Target: YciI family protein from Streptomyces

Target sequence: MKVVNLAKYVDSPEKVEEVRPAHRQYMAELLDKRQLIVGGPYEDDSGALFIYDVDSLSDAEDIVSADPYKTSGVWESYELKPWQVIKAEPAPNWY

Starting binder sequence: SKIREGERILREVMEKHASWFRGGSLSESQVREILREFVRRYKEILDERERREVEASLEHALEEGLKLAKDPEKFGRSAMAVLVYPW

Predicted complex (target, then binder):
């Protein structure tokens, strides 16, 4: 199943920057496990969106609970939503 | 963009050392040499704040890279995730 994480940063760019190296390493671990499909910060730097590929919502809660941005308090809030993918088009230029 | 340039630089560094990947698993010294060469080149296009972040990420990238030393695609993806992507 796919689960969307809508995360909001605390209003402290210094804290986001300080924790980002650990968060980046955690992202690499999720990619290796094929648990992270899409991710990145919003254009206004107010937070980030992630899409997890997991077996249950409980698995997504476990992933979020171990993220350095969660444990350090960089995410002021987050919301997990199970997501039904109806259609995915090839996207030749994600960035 | 800096992501596209990061991808290009990493590809070039890894292709320069393609024979190491064909030899099976990279050694710790080979992983370290690839990542240090990448960081040295990538920093040339970064500002001071970005340079500090990449420098702070190098040991994290080494830890992940060593786990993936026998799989070039996963090694490259890990290096991008830890050193380049601004997530």
């Amino acid at each position: 199943m796919k689960v969307v994480n809508l995360a909001k940063y605390v209003d402290s760019p210094e804290k986001v920057e300080e924790v980002r190296p650990a968060h980046r390493q955690y992202m690499a671990e999720l990619l290796d496990k094929r648990q992270l499909i899409v991710g990145g910060p919003y254009e206004d730097d107010s937070g980030a969106l992630f899409i997890y590929d997991v077996d249950s919502l409980s698995d997504a809660e476990d992933i979020v609970s171990a993220d350095p941005y969660k444990t350090s308090g960089v995410w002021e809030s987050y919301e997990l939503k199970p997501w039904q993918v109806i259609k995915a088009e090839p996207a030749p230029n994600w960035y | 963009s800096k992501i596209r340039e990061g991808e290009r630089i990493l590809r070039e560094v890894m292709e320069k050392h393609a024979s190491w990947f064909r030899g099976g698993s990279l050694s710790e010294s080979q992983v370290r040499e690839i990542l240090r060469e990448f960081v040295r080149r990538y920093k040339e296009i970064l500002d001071e704040r970005e340079r500090r972040e990449v420098e702070a990420s190098l040991e994290h990238a080494l830890e992940e890279g060593l786990k993936l030393a026998k799989d070039p695609e996963k090694f490259g993806r890990s290096a991008m995730a830890v050193l380049v992507y601004p997530w």

All structures and binding outcomes here were computed rather than measured, with each outcome judged from the interface in a predicted structure.

## Candidate 1

P86R replaced a binder loop proline that grazed the target's Arg20, Arg24 and Pro41. Predicted affinity decreased sharply, and the starting design remained the running best. The complex could not be modelled reliably. A freer backbone or a positive charge near target arginines may have been too costly in this background.

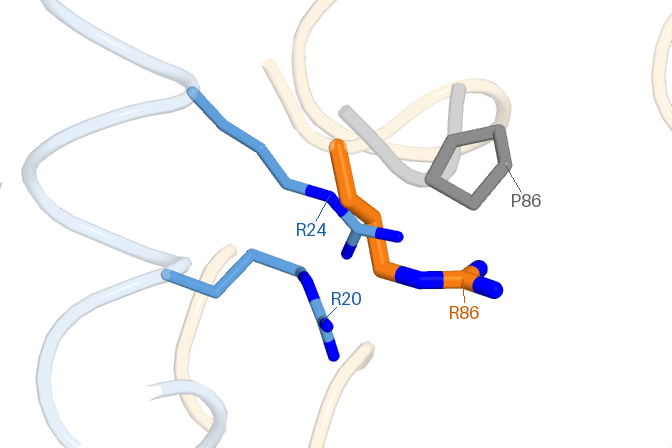
P86R overlaid on the earlier design's pose near target Arg20 and Arg24, with the old side chain gray, the new one orange and target residues blue. Only one of the repeated predictions is pictured each time, with dashes for its possible hydrogen bonds; some don't hold up in repeat predictions, and the text doesn't count them.

## Candidate 2

S25T changed a binder loop serine that had no consistent contact with the target. Predicted affinity was essentially unchanged, and the change was not kept. Threonine also stayed clear of the target, so its extra methyl group probably had little to affect.

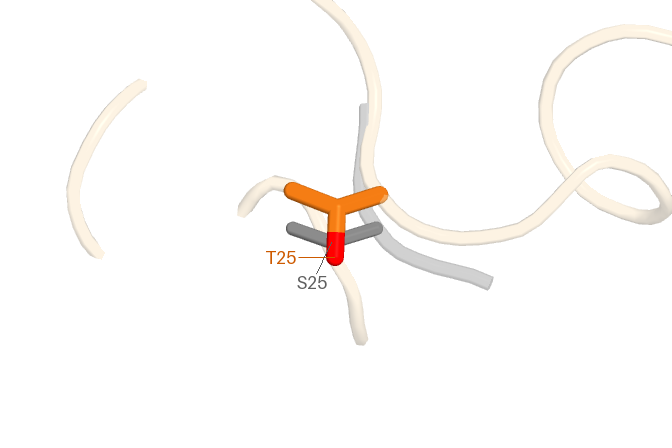
S25T, with no target residue near enough to draw.

## Candidate 3

E53M removed a helix 3 glutamate that formed a salt bridge with target Arg20 while lying against the like-charged Glu17. The change was predicted to impair binding severely and was dropped. No dependable binding mode emerged, suggesting that this version of the interface relied on the salt bridge.

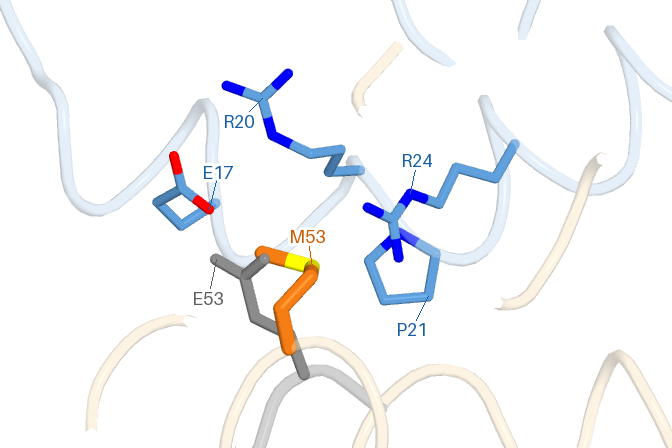
E53M beside target Glu17, Arg20, Pro21 and Arg24.

## Candidate 4

E53Y+E64D+Y85L altered the same glutamate, shortened Glu64, which hydrogen-bonded to target Gln25 and lay against Glu29, and replaced Tyr85, whose backbone bonded to target Arg24. Predicted affinity decreased steeply, and the set was discarded. The binder's placement became uncertain. Losing the Arg20 salt bridge may have contributed, but the effects could not be separated.

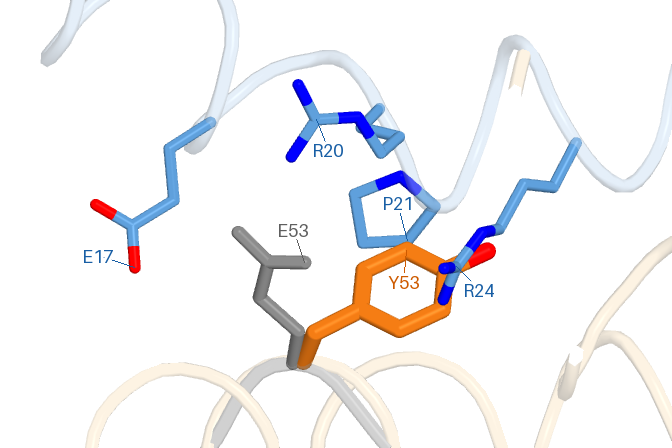
E53Y overlaid on the earlier pose, with target Glu17, Arg20, Pro21 and Arg24.

## Candidate 5

V82A trimmed a helix 4 valine in light contact with target Arg24, Gln25 and Ala28. It was predicted to impair binding greatly and was not kept. The model gave no trustworthy arrangement. Such faint contacts hardly explain the loss, though valine may have helped support the binder's own fold.

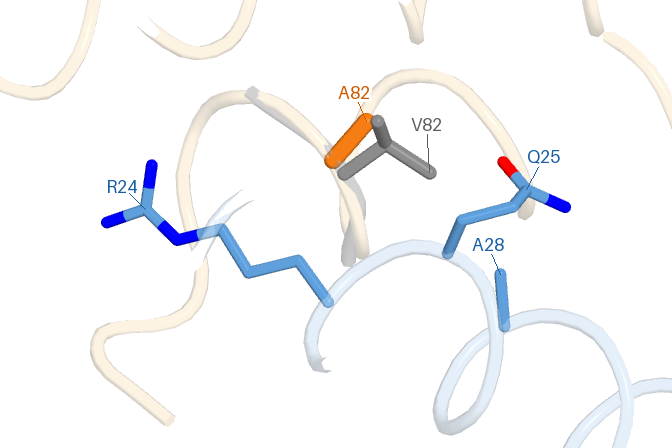
V82A facing target Arg24, Gln25 and Ala28.

## Candidate 6

In A56Y+L68K+K74Y+W87I, binder Ala56 and Leu68 had only brushed target Pro21 and Asp32, respectively. Lys74 had formed a salt bridge with Asp32, and Trp87 had rested against target Arg24, Met27, Leu31, Leu36 and Gly39. A large decrease in predicted affinity ruled the set out. New contacts could not be assigned. Isoleucine plausibly covered too little of the tryptophan's largely nonpolar patch, although the lost charge pair was another suspect.

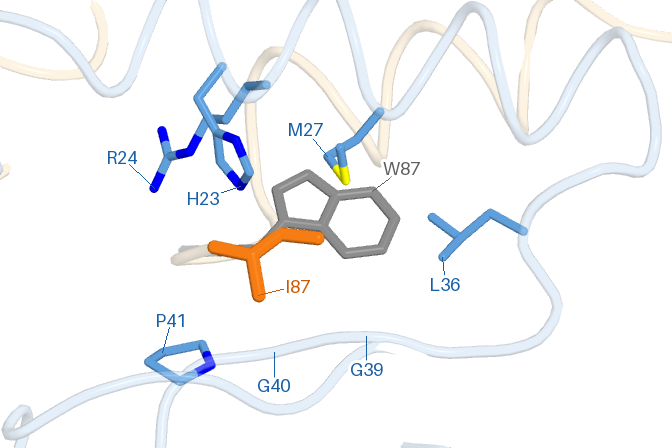
W87I among target His23, Arg24, Met27, Leu36, Gly39, Gly40 and Pro41.

## Candidate 7

R52K+K67Y+K74Y+L83I changed the binder's salt-bridge partners for target Glu17, Glu29 and Asp32, in that order, and a leucine that skimmed target Arg24. Together they were predicted to impair binding heavily, and none was retained. The docking was unresolved. Tyrosine cannot supply lysine's positive charge, so weaker attraction to Glu29 and Asp32 was one possible cause.

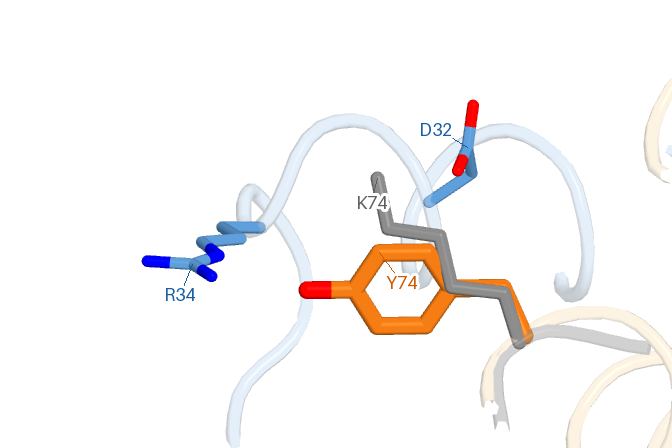
K74Y overlaid on the earlier pose near target Asp32 and Arg34.

## Candidate 8

A56V+A81I+P86V put branched side chains at binder Ala56, just touching target Pro21, at Ala81, seated against target Ala28, and at Pro86, on the fringe of target Arg20, Arg24 and Pro41. Predicted affinity decreased greatly, leaving the running best unchanged. No reliable complex resulted. Crowding against Ala28 was conceivable, though A81I was not tested alone.

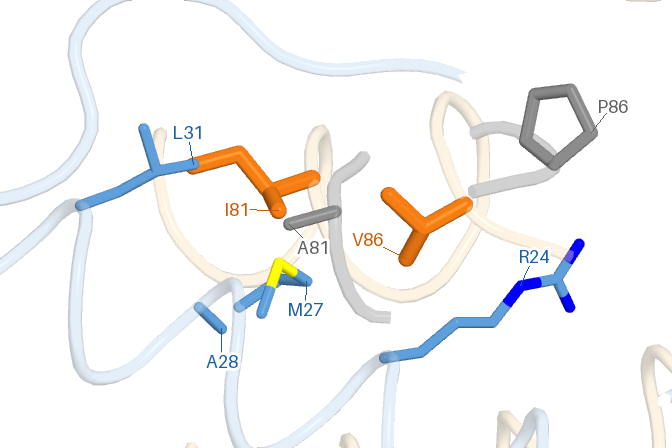
A81I and P86V overlaid on the earlier pose, with target Arg24, Met27, Ala28 and Leu31.

## Candidate 9

R4K+R49Y+R77N+W87F replaced the binder's Trp87 and arginines that had hydrogen-bonded to the target's Tyr95 backbone (Arg4), leaned on its Glu17 (Arg49) and grazed its Leu31 (Arg77). The combination was predicted to impair binding markedly and was set aside. Its position on the target was unclear. Phenylalanine's smaller ring may have underfilled the tryptophan site, but the arginine changes confounded that reading.

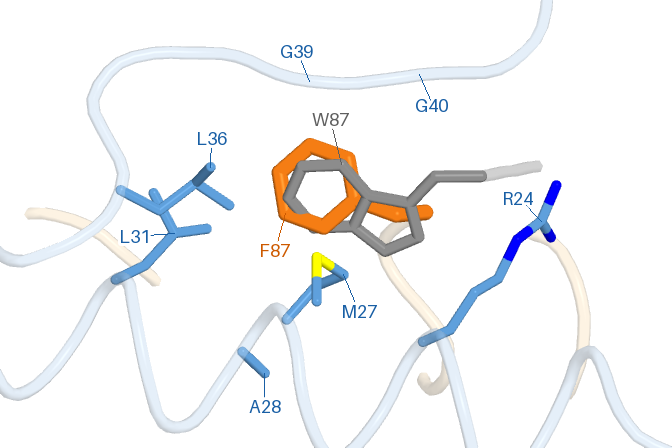
W87F with target Arg24, Met27, Ala28, Leu31, Leu36, Gly39 and Gly40.

## Candidate 10

L83K placed a charge at a binder loop leucine that made only glancing contact with target Arg24. Predicted affinity decreased drastically, so leucine stayed. The binding geometry was indeterminate. Repulsion from Arg24 or lost hydrophobic packing within the binder could have been responsible.

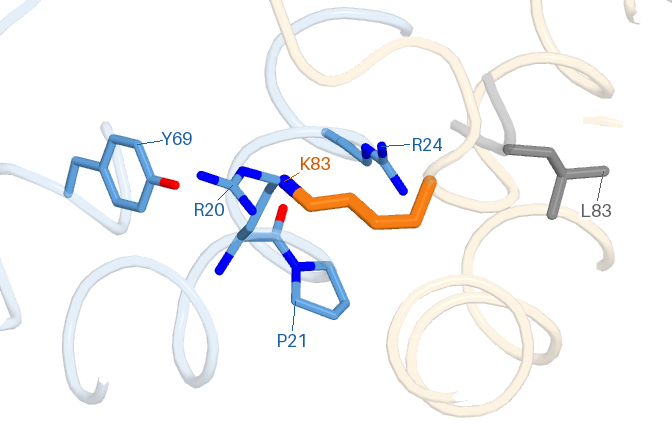
L83K overlaid on the earlier pose near target Arg20, Pro21, Arg24 and Tyr69.

## Candidate 11

E7L+S57K+A81Y changed binder Glu7, which hydrogen-bonded to and lay against target Tyr95, Ser57, which brushed target Pro21 and Arg24, and Ala81, opposite target Ala28. The set was predicted to impair binding severely and was dropped. No credible complex was obtained. A lost hydrogen bond, a lysine near Arg24 and a bulky ring against Ala28 were all possible causes.

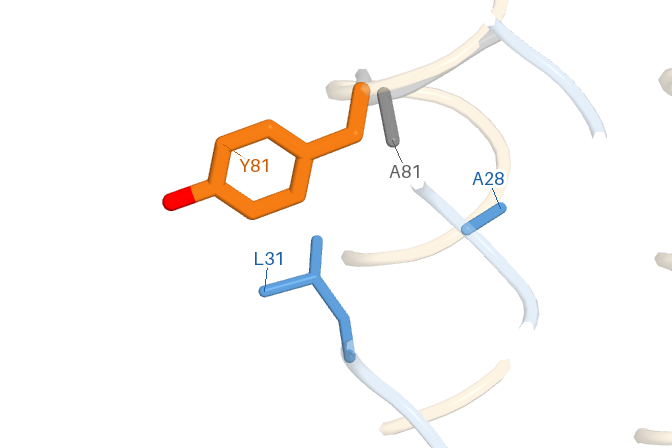
A81Y overlaid on the earlier pose beside target Ala28 and Leu31.

## Candidate 12

E63Q neutralized a helix 3 glutamate that hydrogen-bonded to target Gln25. Despite the similar shape, predicted affinity decreased sharply, and the change was not adopted. The model could not place the binder with confidence. Glutamine can still form hydrogen bonds, so the result hinted that the negative charge mattered.

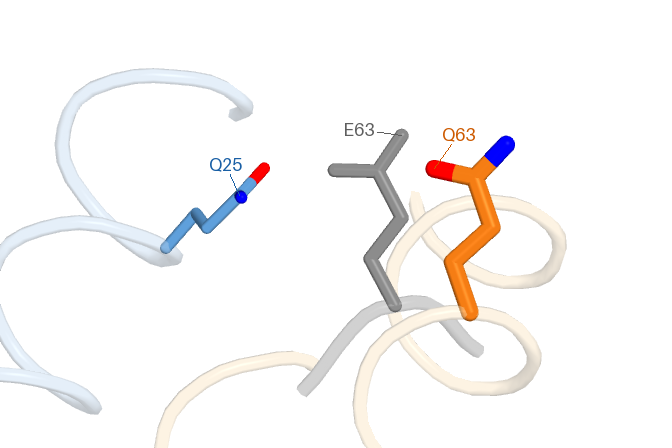
E63Q next to target Gln25.

## Candidate 13

I3V+R4K+V84L made conservative changes to binder Ile3, which rested on target Tyr95, Arg4, which bonded to that residue's backbone, and Val84, at the edge of target Arg24. Predicted affinity again decreased by a wide margin, and the originals stayed. The pose was too uncertain to interpret, and the old contacts did not readily explain so large an effect.

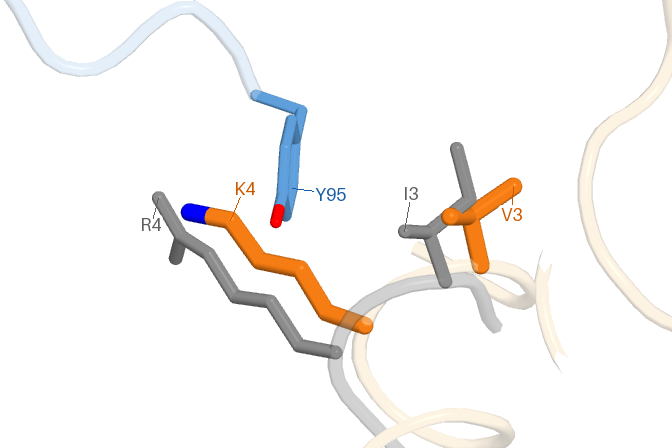
R4K and I3V near target Tyr95.

## Candidate 14

E53W put a large aromatic ring in place of the binder glutamate paired with target Arg20. It was predicted to impair binding strongly and was discarded. No convincing docking remained. Methionine, tyrosine and tryptophan had now all fared poorly here, consistent with the starting design needing that charge pair.

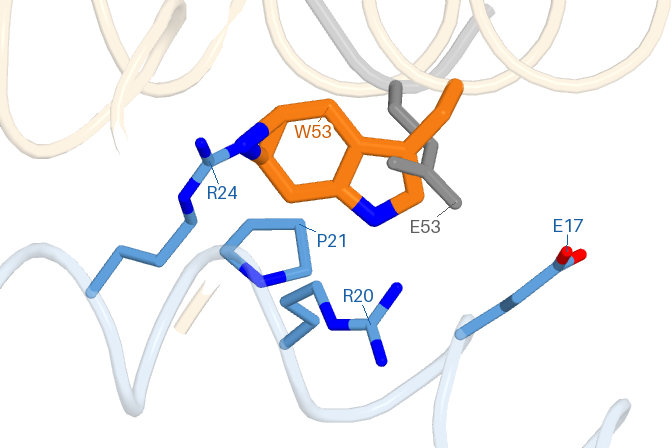
E53W beside target Glu17, Arg20, Pro21 and Arg24.

## Candidate 15

R4I+S57M+E63T+W87Y replaced the binder's hydrogen-bonding side chains at target Tyr95 and Gln25, the serine near target Pro21 and Arg24, and the tryptophan on the Met27 and Leu31 patch. The decrease in predicted affinity was large, so the starting design remained the running best. Contacts could not be read reliably. Losing the acid at 63 or the indole ring at 87 might each have contributed.

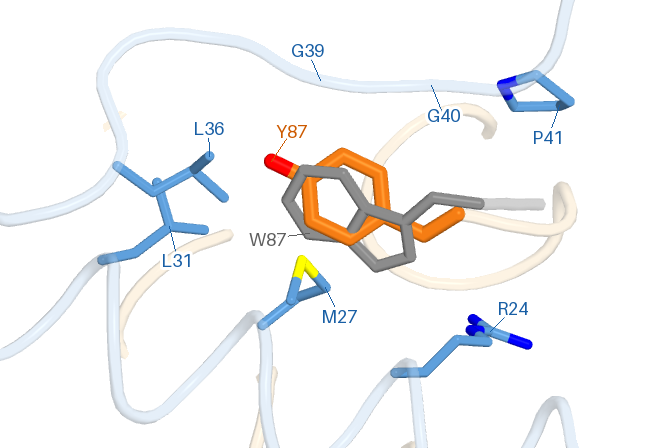
W87Y among target Arg24, Met27, Leu31, Leu36, Gly39, Gly40 and Pro41.

## Candidate 16

E59P+H60Y+E63D fell within binder helix 3. Glu59 had no persistent target contact, His60 lay across target Pro21, Ala22 and Gln25, and both His60 and Glu63 hydrogen-bonded to Gln25. The set was predicted to improve binding and became the running best.

Tyr60 covered the same residues without the hydrogen bond, Asp63 kept its bond to Gln25, and Pro59 stayed off the target. Elsewhere, binder Arg4 gained a hydrogen bond to target Asn93, and Ser57 gained one to target Arg24. The larger ring may have fitted the helix surface better while aspartate preserved the charge, but no single change could be credited.

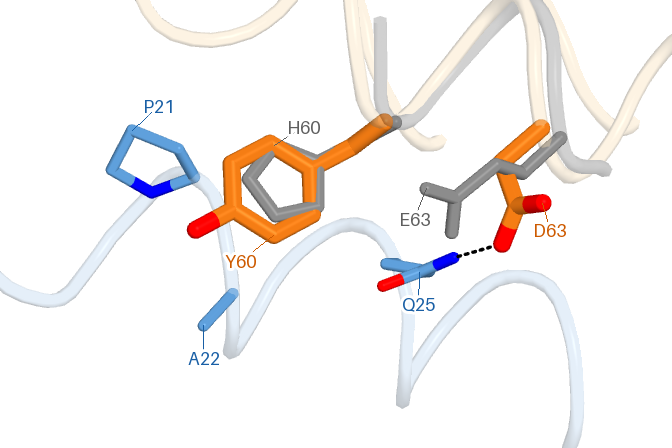
H60Y and E63D against target Pro21, Ala22 and Gln25.

## Candidate 17

E53M was tried again on the new running best, where Glu53 still formed its salt bridge with target Arg20. This time predicted affinity increased, and the change was carried forward.

Met53 packed against target Glu17, Arg20 and Pro21. The backbones of binder Val82 and Trp87 gained hydrogen bonds to target Arg24 and Arg20, respectively, while Trp87 lost its backbone bond to target His23 and Glu64 lost its packing against target Glu29. Flexible methionine suits proline rings and the aliphatic stems of charged residues. The contrast with candidate 3 suggested that the earlier helix 3 changes had made the salt bridge dispensable.

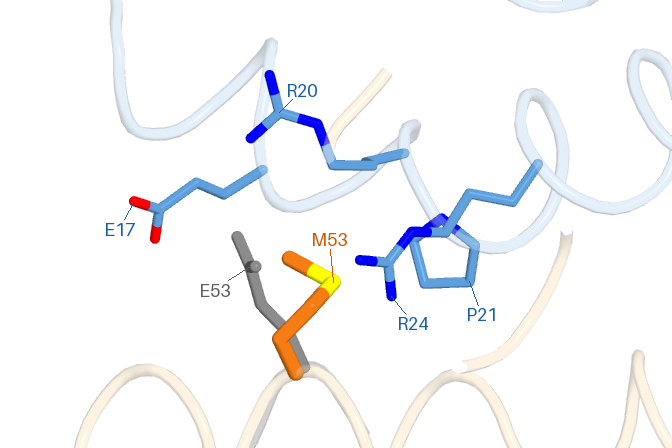
E53M with target Glu17, Arg20, Pro21 and Arg24.

## Candidate 18

R4L+L62I+G76L+P86R replaced binder Arg4, which hydrogen-bonded to target Asn93 and the Tyr95 backbone and also lay against Tyr95. Leu62 and Gly76 had no lasting target contact, and Pro86 skimmed target Arg20, Arg24 and Pro41. The combination was predicted to improve binding and became the running best.

Leu4 only grazed Tyr95, Arg86 kept the proline's faint contacts, and Ile62 and Leu76 stayed off the target. Binder Met53 gained packing against target Arg24, and Val82 against target Gln25, while Ser57 lost its bond to Arg24. The changed residues' own contacts did not explain the gain. Leucine may have steadied helix 4 better than glycine, but that was not isolated. P86R, costly in candidate 1, was at least tolerated here.

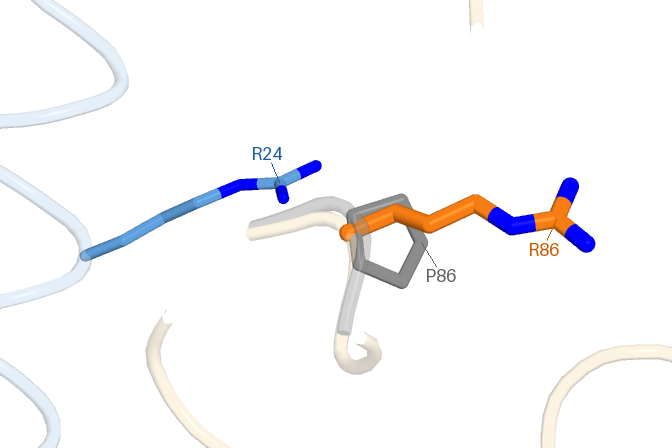
P86R near target Arg24.

## The best design and what the target favors

Candidate 18 was the best overall, with predicted affinity far above that of the start and a confidently modelled interface. It carried R4L+M53's parent change E53M+E59P+H60Y+L62I+E63D+G76L+P86R.

Final binder sequence: SKILEGERILREVMEKHASWFRGGSLSESQVREILREFVRRYKEILDERERRMVEASLPYAIDEGLKLAKDPEKFLRSAMAVLVYRW

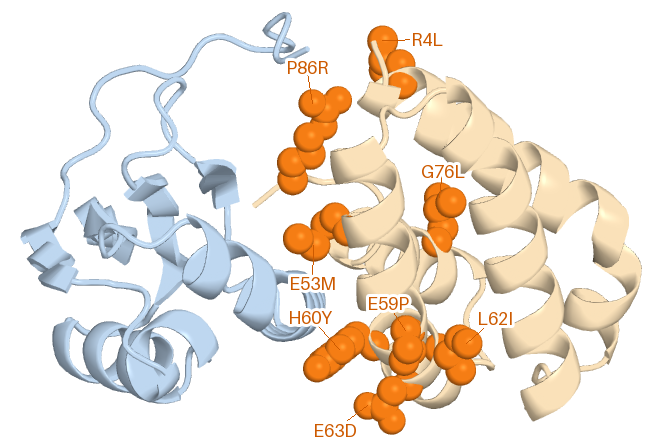
The final complex, with the target pale blue, the binder pale orange and side chains that differ from the start as orange spheres.

The predictions favored a binder that covered the target helix from Glu17 to Asp32. Binder Met53 and Tyr60 supplied flexible nonpolar and aromatic packing around target Pro21. Asp63 and Glu64 hydrogen-bonded to target Gln25, and Lys67 and Lys74 paired with target Glu29 and Asp32. A small Ala81 faced target Ala28, Val82 packed against target Arg24 and Gln25, and Ile3 rested on target Tyr95. Trp87 covered target Arg24, Met27, Leu31, Leu36 and Gly39, while the binder backbone at 82, 85 and 87 bonded to the target's Arg24 or Arg20.

The predictions argued against neutralizing binder position 63, shrinking Val82 or putting lysine at 83. They also disfavored enlarging Ala81 or replacing Lys67, Lys74 or Trp87, although that evidence came only from combined changes. These losses all arose in the starting design, which tolerated little, so they may not transfer. In particular, the predictions favored methionine at 53 only after the other helix 3 changes were in place.